# Side-chain changes in a nanobody designed against archease

The target was the protein archease from *Methanopyrus kandleri*.

Target sequence: MPWEEIEHTADAAFRVWADTPEDLLVEAAKALFDLITDLDAVEPEEEVEIEAEGGDLVELLHDWLEEIHFRHEIDGMLFSDFEVKELKKEEGWKVRGVARGEPYDPDRHPFHTEVKAVTYHNMKVEREDGRWVAEYVVDL

Starting nanobody sequence: QWQLVESGGGLVQAGGSLRLSCTASGFDVDESLTGWYRQTAGNEREWVAFIIHRRFKIYADSVKGRFTISRDNAKNTVYLQMNSLKPEDTAVYYCATRSGGYRPGDFYWGQGTPVTVSS

Co-folded model of the target and the binder:
């Protein structure tokens, strides 16, 4: 055979649920950072302001996660606590919140997985049985 | 082995435009976190704009609506189009990319290209 399948880079996928869209954003961010490190190992001592927007909740979720991941990458921080301060729907969705954590310390923090990107692949945000549910995939 | 080469800086009048270029070698810009920082006199470097993954673009609040980051994968080059320049945009502009390790915050830097915006 003049061809063969080659191994692909593994991805990671999450399903997240919450009672409100605000809590859904919080739980989605926690899932991301529990993959990267152990949430319990990271002290939520320093606060980073996060602003995100999107035309719908899928775009908002993606922008929220990418803004947080971007700050992790550029500031060298790990995050373990997240709070939505304000979530508004006007012509589109806008969120203002915070991510709390501390600078990465290789002596104290496990670094399990590098996340290269939060993708739109199979991303969804839906109401199911009176709860908000999201699914998303990250590239490793 | 990784290299970043910046160009396009110079002197420009307030309200003017400038386009910065950053050509990479040793890695592909479309598979990395590559973007721009700047450093004003007496201050630490601050991030300006990044392209994340395929086409998600992030800008510092101070430059939103005025600066546009873009990428040409065939030339392995990232650009910063700076419009409506103000004197406070005067800085040394650095191209930066994420290091090859799993260490957040560890960036490779270019040499910097100075930009001066006169009033």

All structures and binding effects described here were predicted by computation rather than measured.

## 1. R103V+G105L

The starting nanobody was the first template, the best design at any given point. In its CDR3 loop, Arg103 lay against target Tyr104, and Gly105 shared a backbone-to-backbone hydrogen bond with target Glu73. In the presence of R103V+G105L, predicted binding appeared diminished, and both changes were dropped. The complex could not be modelled reliably, so the cause remained open.

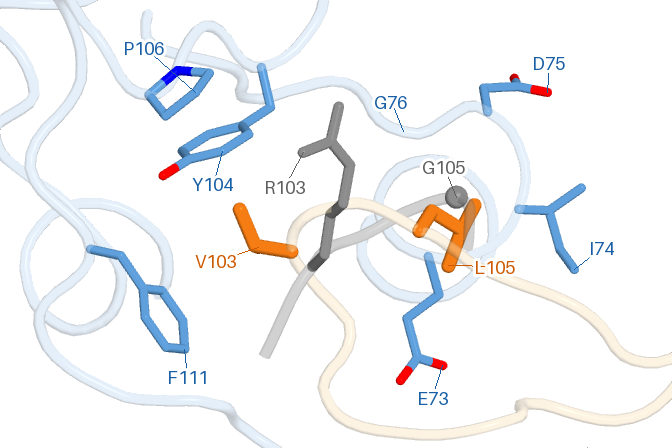
R103V+G105L near target Glu73, Tyr104 and Phe111, with old side chains in gray, new ones in orange and target residues in blue. Here and below, any dashes link polar atoms that lie close in one sampled model; a bond that most other predictions lack is treated as absent in the text.

## 2. F56N

Phe56, in the binder's CDR2, rested on target Glu66. Compared with the template, F56N produced roughly equivalent predicted binding and was not kept. Asn56 still touched Glu66 and hydrogen-bonded to both it and target His62, suggesting that a polar group could substitute for the ring.

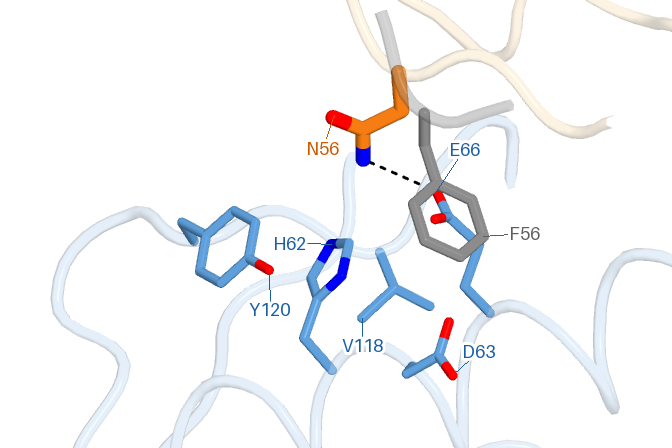
F56N beside target His62, Asp63 and Glu66.

## 3. R98Y+G105L

Arg98 of CDR3 formed salt bridges with target Glu73 and Glu114, while binder Gly105 bonded to the Glu73 backbone. Introduced together, R98Y+G105L were a predicted setback for binding and were discarded. No dependable pose emerged, as in the earlier design containing G105L, although neither design isolated that change.

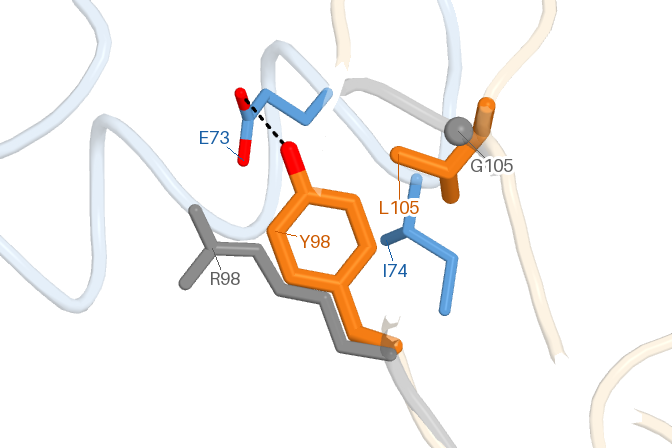
R98Y+G105L near target Glu73 and Ile74, with the old binder laid onto the new pose.

## 4. R98E+G101N

This design reversed the charge of binder Arg98 and replaced Gly101 of CDR3, which grazed target Glu114. With R98E+G101N present, modelled binding appeared weaker, and the template stood. The pose was uncertain. A glutamate might have been repelled by target Glu73 and Glu114, but its effect could not be separated from that of G101N.

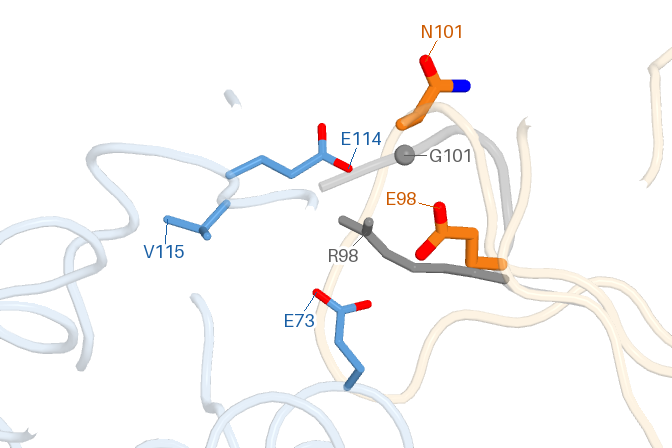
R98E+G101N beside target Glu73, Glu114 and Val115.

## 5. Y102F+R103P

In CDR3, Tyr102 contacted target Phe111 and Glu114, and Arg103 contacted target Tyr104. Relative to the template, Y102F+R103P produced tighter predicted binding, and this design became the template.

Neither new residue held a steady contact with the target. Binder Gly101 gained a backbone hydrogen bond to Glu114, while binder Arg98 lost its salt bridge there. The contacts did not readily explain the gain; proline, which restricts the backbone, may have steadied the loop.

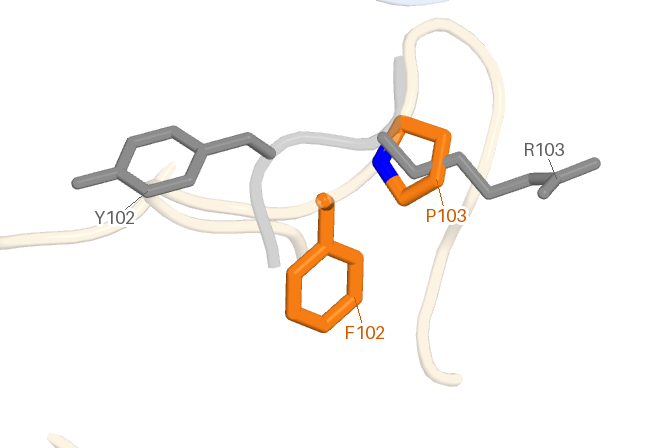
Y102F+R103P, with the old binder laid onto the new pose and no target residue close enough to draw.

## 6. F56K+I58Y

In CDR2, Phe56 lay against target Glu66 and Ile58 against target Phe70. Introduced into this binder, F56K+I58Y was a predicted improvement, and both changes were carried forward.

Lys56 formed salt bridges with target Asp63 and Glu67, Tyr58 covered Glu67 as well as Phe70, and binder Tyr37 gained a hydrogen bond to the backbone of target Ile74. A positive charge and a broad ring plausibly suited this acidic helix with its hydrophobic patch, though neither could be credited alone.

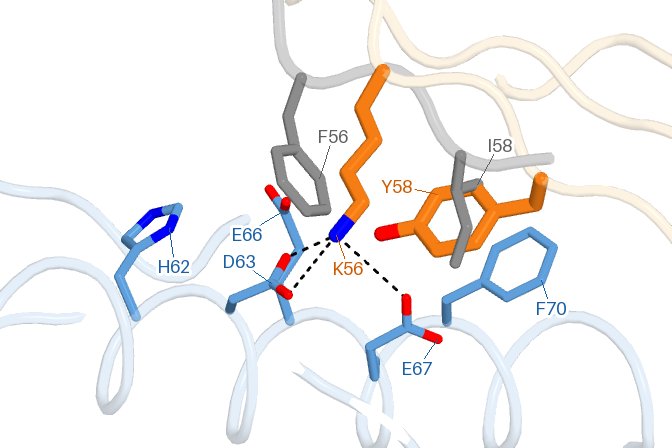
F56K+I58Y beside target Asp63, Glu66, Glu67 and Phe70.

## 7. Y58I+P104G

Binder Tyr58 covered target Glu67 and Phe70, and Pro104 of CDR3 nestled among target His72, Gly76, Tyr104 and Phe111. In the presence of Y58I+P104G, computed binding appeared greatly diminished, and the pair was rejected.

Ile58 retained both neighbours, but Gly104 made no lasting contact. The pose shifted, and binder Arg98 lost its salt bridge to target Glu73. Removing the proline's packing and rigidity was a likely contributor, although Y58I may have shared the cost.

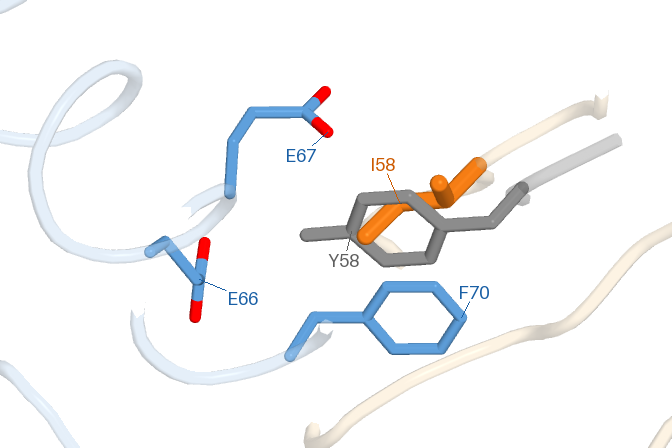
Y58I beside target Glu66, Glu67 and Phe70.

## 8. F50V+Y58I

Phe50 of CDR2 sat against target Phe70 and Ile74, and binder Tyr58 against target Glu67 and Phe70. Compared with the template, F50V+Y58I produced far looser predicted binding and was set aside. No reliable pose was found. Shrinking both aromatic side chains may have left the hydrophobic patch poorly covered.

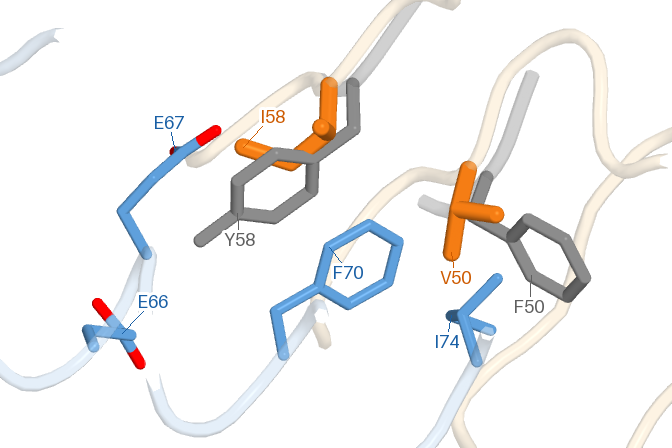
F50V+Y58I near target Glu67, Phe70 and Ile74.

## 9. G101Y

Binder Gly101 hydrogen-bonded through its backbone to target Glu114. Introduced alone, G101Y was a setback for modelled binding and was not retained. Tyr101 only brushed Glu114, and the bond disappeared. Despite contacts gained elsewhere, the result suggested that a bulky side chain hindered the loop's close approach.

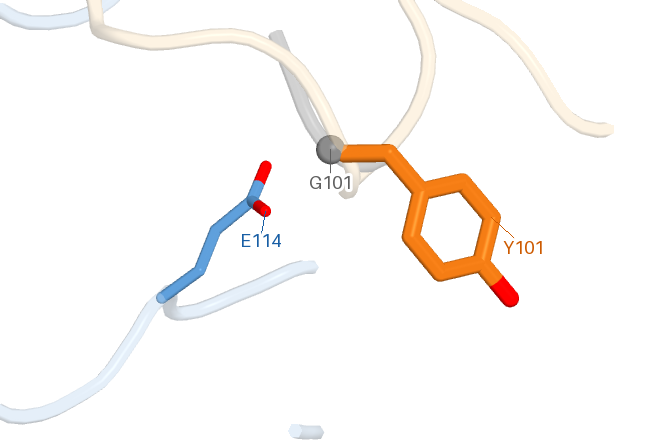
G101Y beside target Glu114.

## 10. I52R

Ile52 of CDR2 rested against target Glu66. In the presence of I52R, predicted binding appeared enhanced, and the change entered the template.

Arg52 formed salt bridges with target Glu66 and Glu73 and a hydrogen bond to the backbone of target Lys116. Binder Arg54 also paired with target Asp139. The long, positive side chain probably helped by linking acidic groups that isoleucine could not bond with.

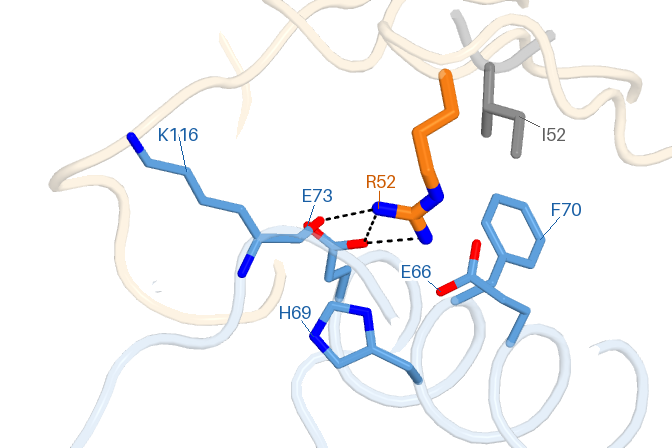
I52R among target Glu66, His69, Phe70, Glu73 and Lys116.

## 11. H53E+R98Y

His53 of CDR2 touched target Lys116, and binder Arg98 was salt-bridged to target Glu73. Set against the template, H53E+R98Y produced about equivalent computed binding and was not adopted.

Glu53 scarcely reached Lys116, and Tyr98 lay on Glu73 without a charge pair. New packing of binder Phe102 against target Tyr104 and Phe111 may have offset the lost polar bonds.

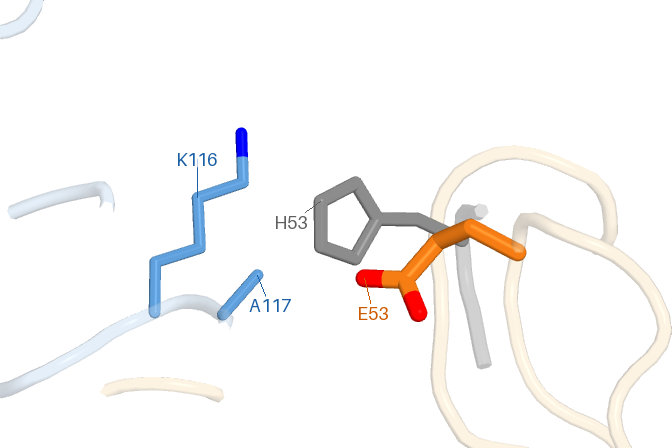
H53E beside target Lys116 and Ala117.

## 12. K56R+P104N

Binder Lys56 paired with target Asp63 and touched Glu66, while binder Pro104 sat among target His72, Gly76, Tyr104 and Phe111. In this binder, K56R+P104N was a large predicted setback, and the template was unchanged.

Arg56 bridged target Asp63 and Glu67, but Asn104 found no stable partner. Since position 56 kept its charge pairing, loss of the proline seemed the likelier cause.

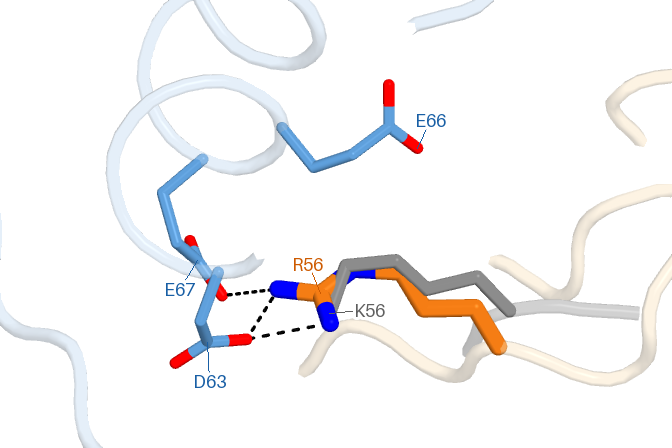
K56R beside target Asp63, Glu66 and Glu67.

## 13. Y58F

Binder Tyr58 hydrogen-bonded to target Glu66 and lay over Glu67 and Phe70 of the same helix. With Y58F present, modelled binding appeared enhanced, and this design became the template.

Phe58 packed against all three residues. The ring apparently mattered more than the hydroxyl, whose hydrogen bond may not have repaid the cost of shedding water.

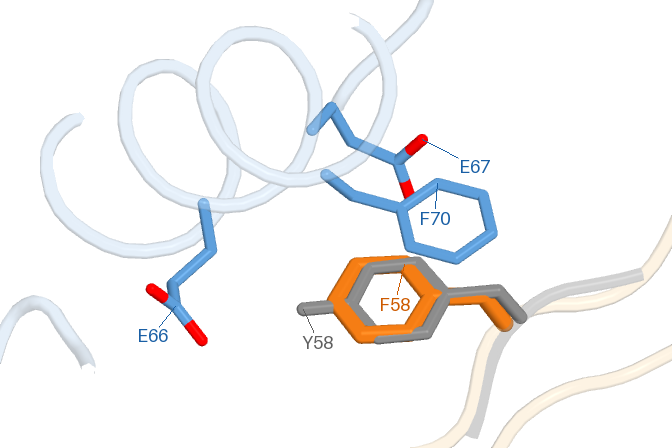
Y58F beside target Glu66, Glu67 and Phe70.

## 14. R98N

Binder Arg98 lay along target Glu73 and formed a salt bridge with it. Compared with the template, R98N produced looser predicted binding and was dropped. Asn98 hydrogen-bonded to Glu73, probably only a partial substitute for the longer, charged side chain, and some CDR2 packing was lost.

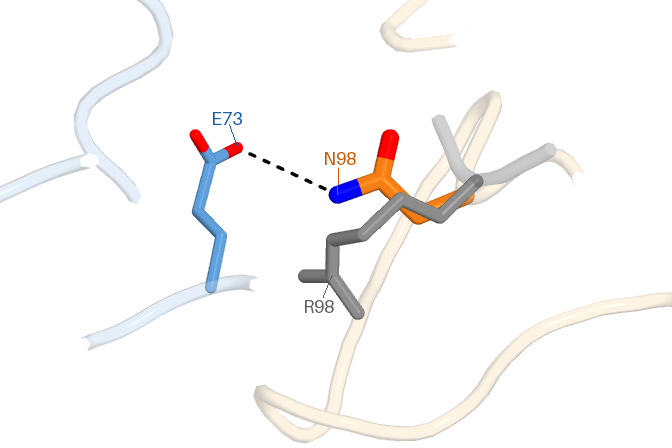
R98N beside target Glu73.

## 15. R98F

The same Arg98, paired with target Glu73, was next replaced by phenylalanine. Introduced into the binder, R98F was a large setback for computed binding and was rejected.

Phe98 touched Glu73 but offered its carboxylate no polar partner. That might explain why it fared worse than asparagine or the tyrosine of design 11, although the tyrosine was never tested alone.

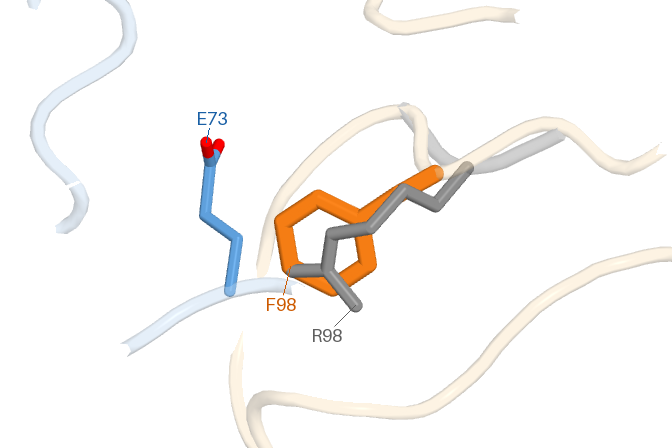
R98F beside target Glu73.

## 16. R52I

Binder Arg52 bridged target Glu66 and Glu73, touched target Ala117, and hydrogen-bonded to target His69 and the Lys116 backbone. In the presence of the reversion R52I, predicted binding appeared diminished, so arginine stayed. Ile52 made only glancing contact with Glu66. Binder Arg54 took up a salt bridge to that residue, apparently without making up for the lost network.

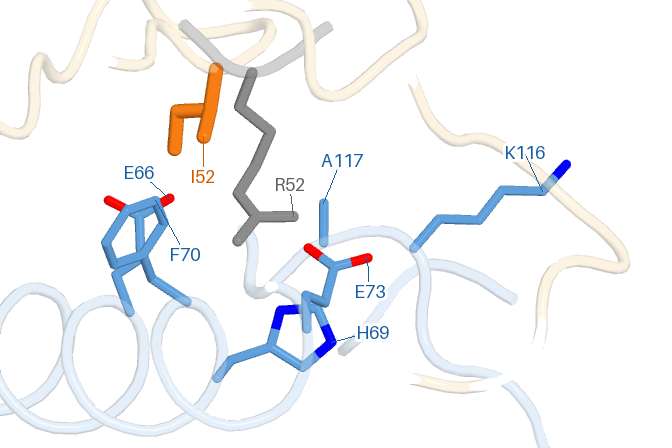
R52I among target Glu66, His69, Glu73, Lys116 and Ala117.

## 17. G100H

Gly100 of CDR3 lay just within reach of target Glu114. Relative to the template, G100H produced much the same modelled binding and was not kept. His100 packed against Glu114 and hydrogen-bonded to it; the contacts did not explain why this brought no gain.

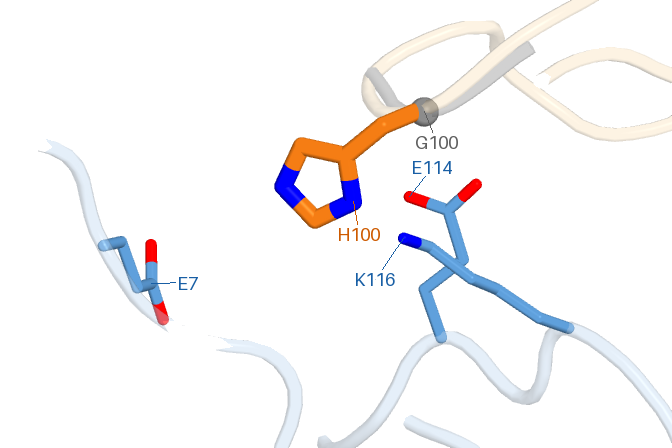
G100H near target Glu7, Glu114 and Lys116.

## 18. F58Y+G101Y

Binder Phe58 covered target Glu66, Glu67 and Phe70, and the backbone of binder Gly101 bonded to target Glu114. Introduced together, F58Y+G101Y were a large predicted setback and were discarded.

Tyr58 regained its hydrogen bond to Glu66, while Tyr101 met target Phe111 and lost the bond to Glu114. Tyrosine had been the poorer residue at each position separately, so the two penalties probably combined.

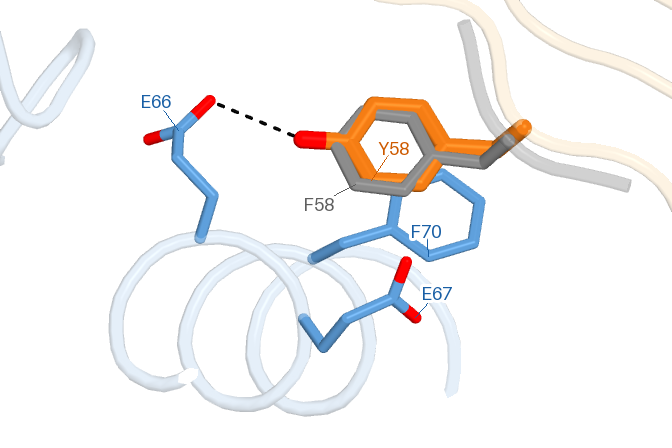
F58Y beside target Glu66, Glu67 and Phe70.

## The final design and the target's preferences

Design 13 was the best overall, with far better predicted binding than the starting nanobody, from which it differed by I52R+F56K+I58F+Y102F+R103P.

Final sequence: QWQLVESGGGLVQAGGSLRLSCTASGFDVDESLTGWYRQTAGNEREWVAFIRHRRKKFYADSVKGRFTISRDNAKNTVYLQMNSLKPEDTAVYYCATRSGGFPPGDFYWGQGTPVTVSS

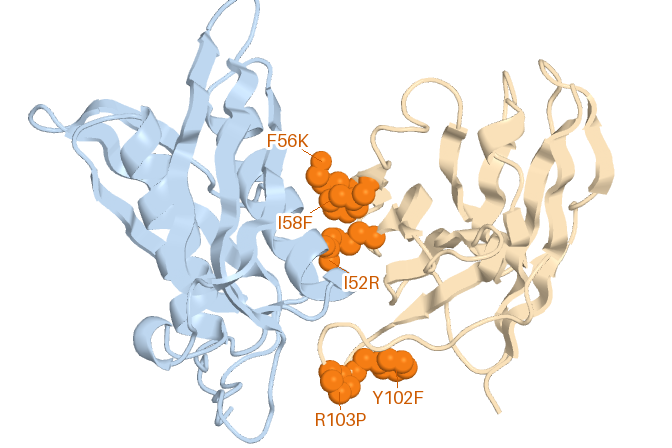
The whole final complex, with the target in pale blue, the binder in pale orange and side chains that differ from the start as orange spheres.

The predictions favored positive side chains facing the target's acidic helix: binder Arg52 between target Glu66 and Glu73, binder Arg98 at Glu73 and, less certainly, binder Lys56 at target Asp63. They also favored aromatic cover for the patch formed by target Phe70 and Ile74, supplied by binder Trp47, Phe50 and Phe58, with phenylalanine preferred to tyrosine at 58.

In CDR3, the favored designs kept Gly101 and Gly105 for backbone hydrogen bonds and Pro104 for packing among target His72, Gly76, Tyr104 and Phe111. Binder Phe102 and Pro103 were supported only as a pair.

The predictions argued against isoleucine at binder position 52, asparagine or especially phenylalanine at 98, and tyrosine at 101. On the weaker evidence of paired changes, they also discouraged shrinking the rings at 50 and 58, placing an acid at 98, replacing Pro104 or enlarging Gly105.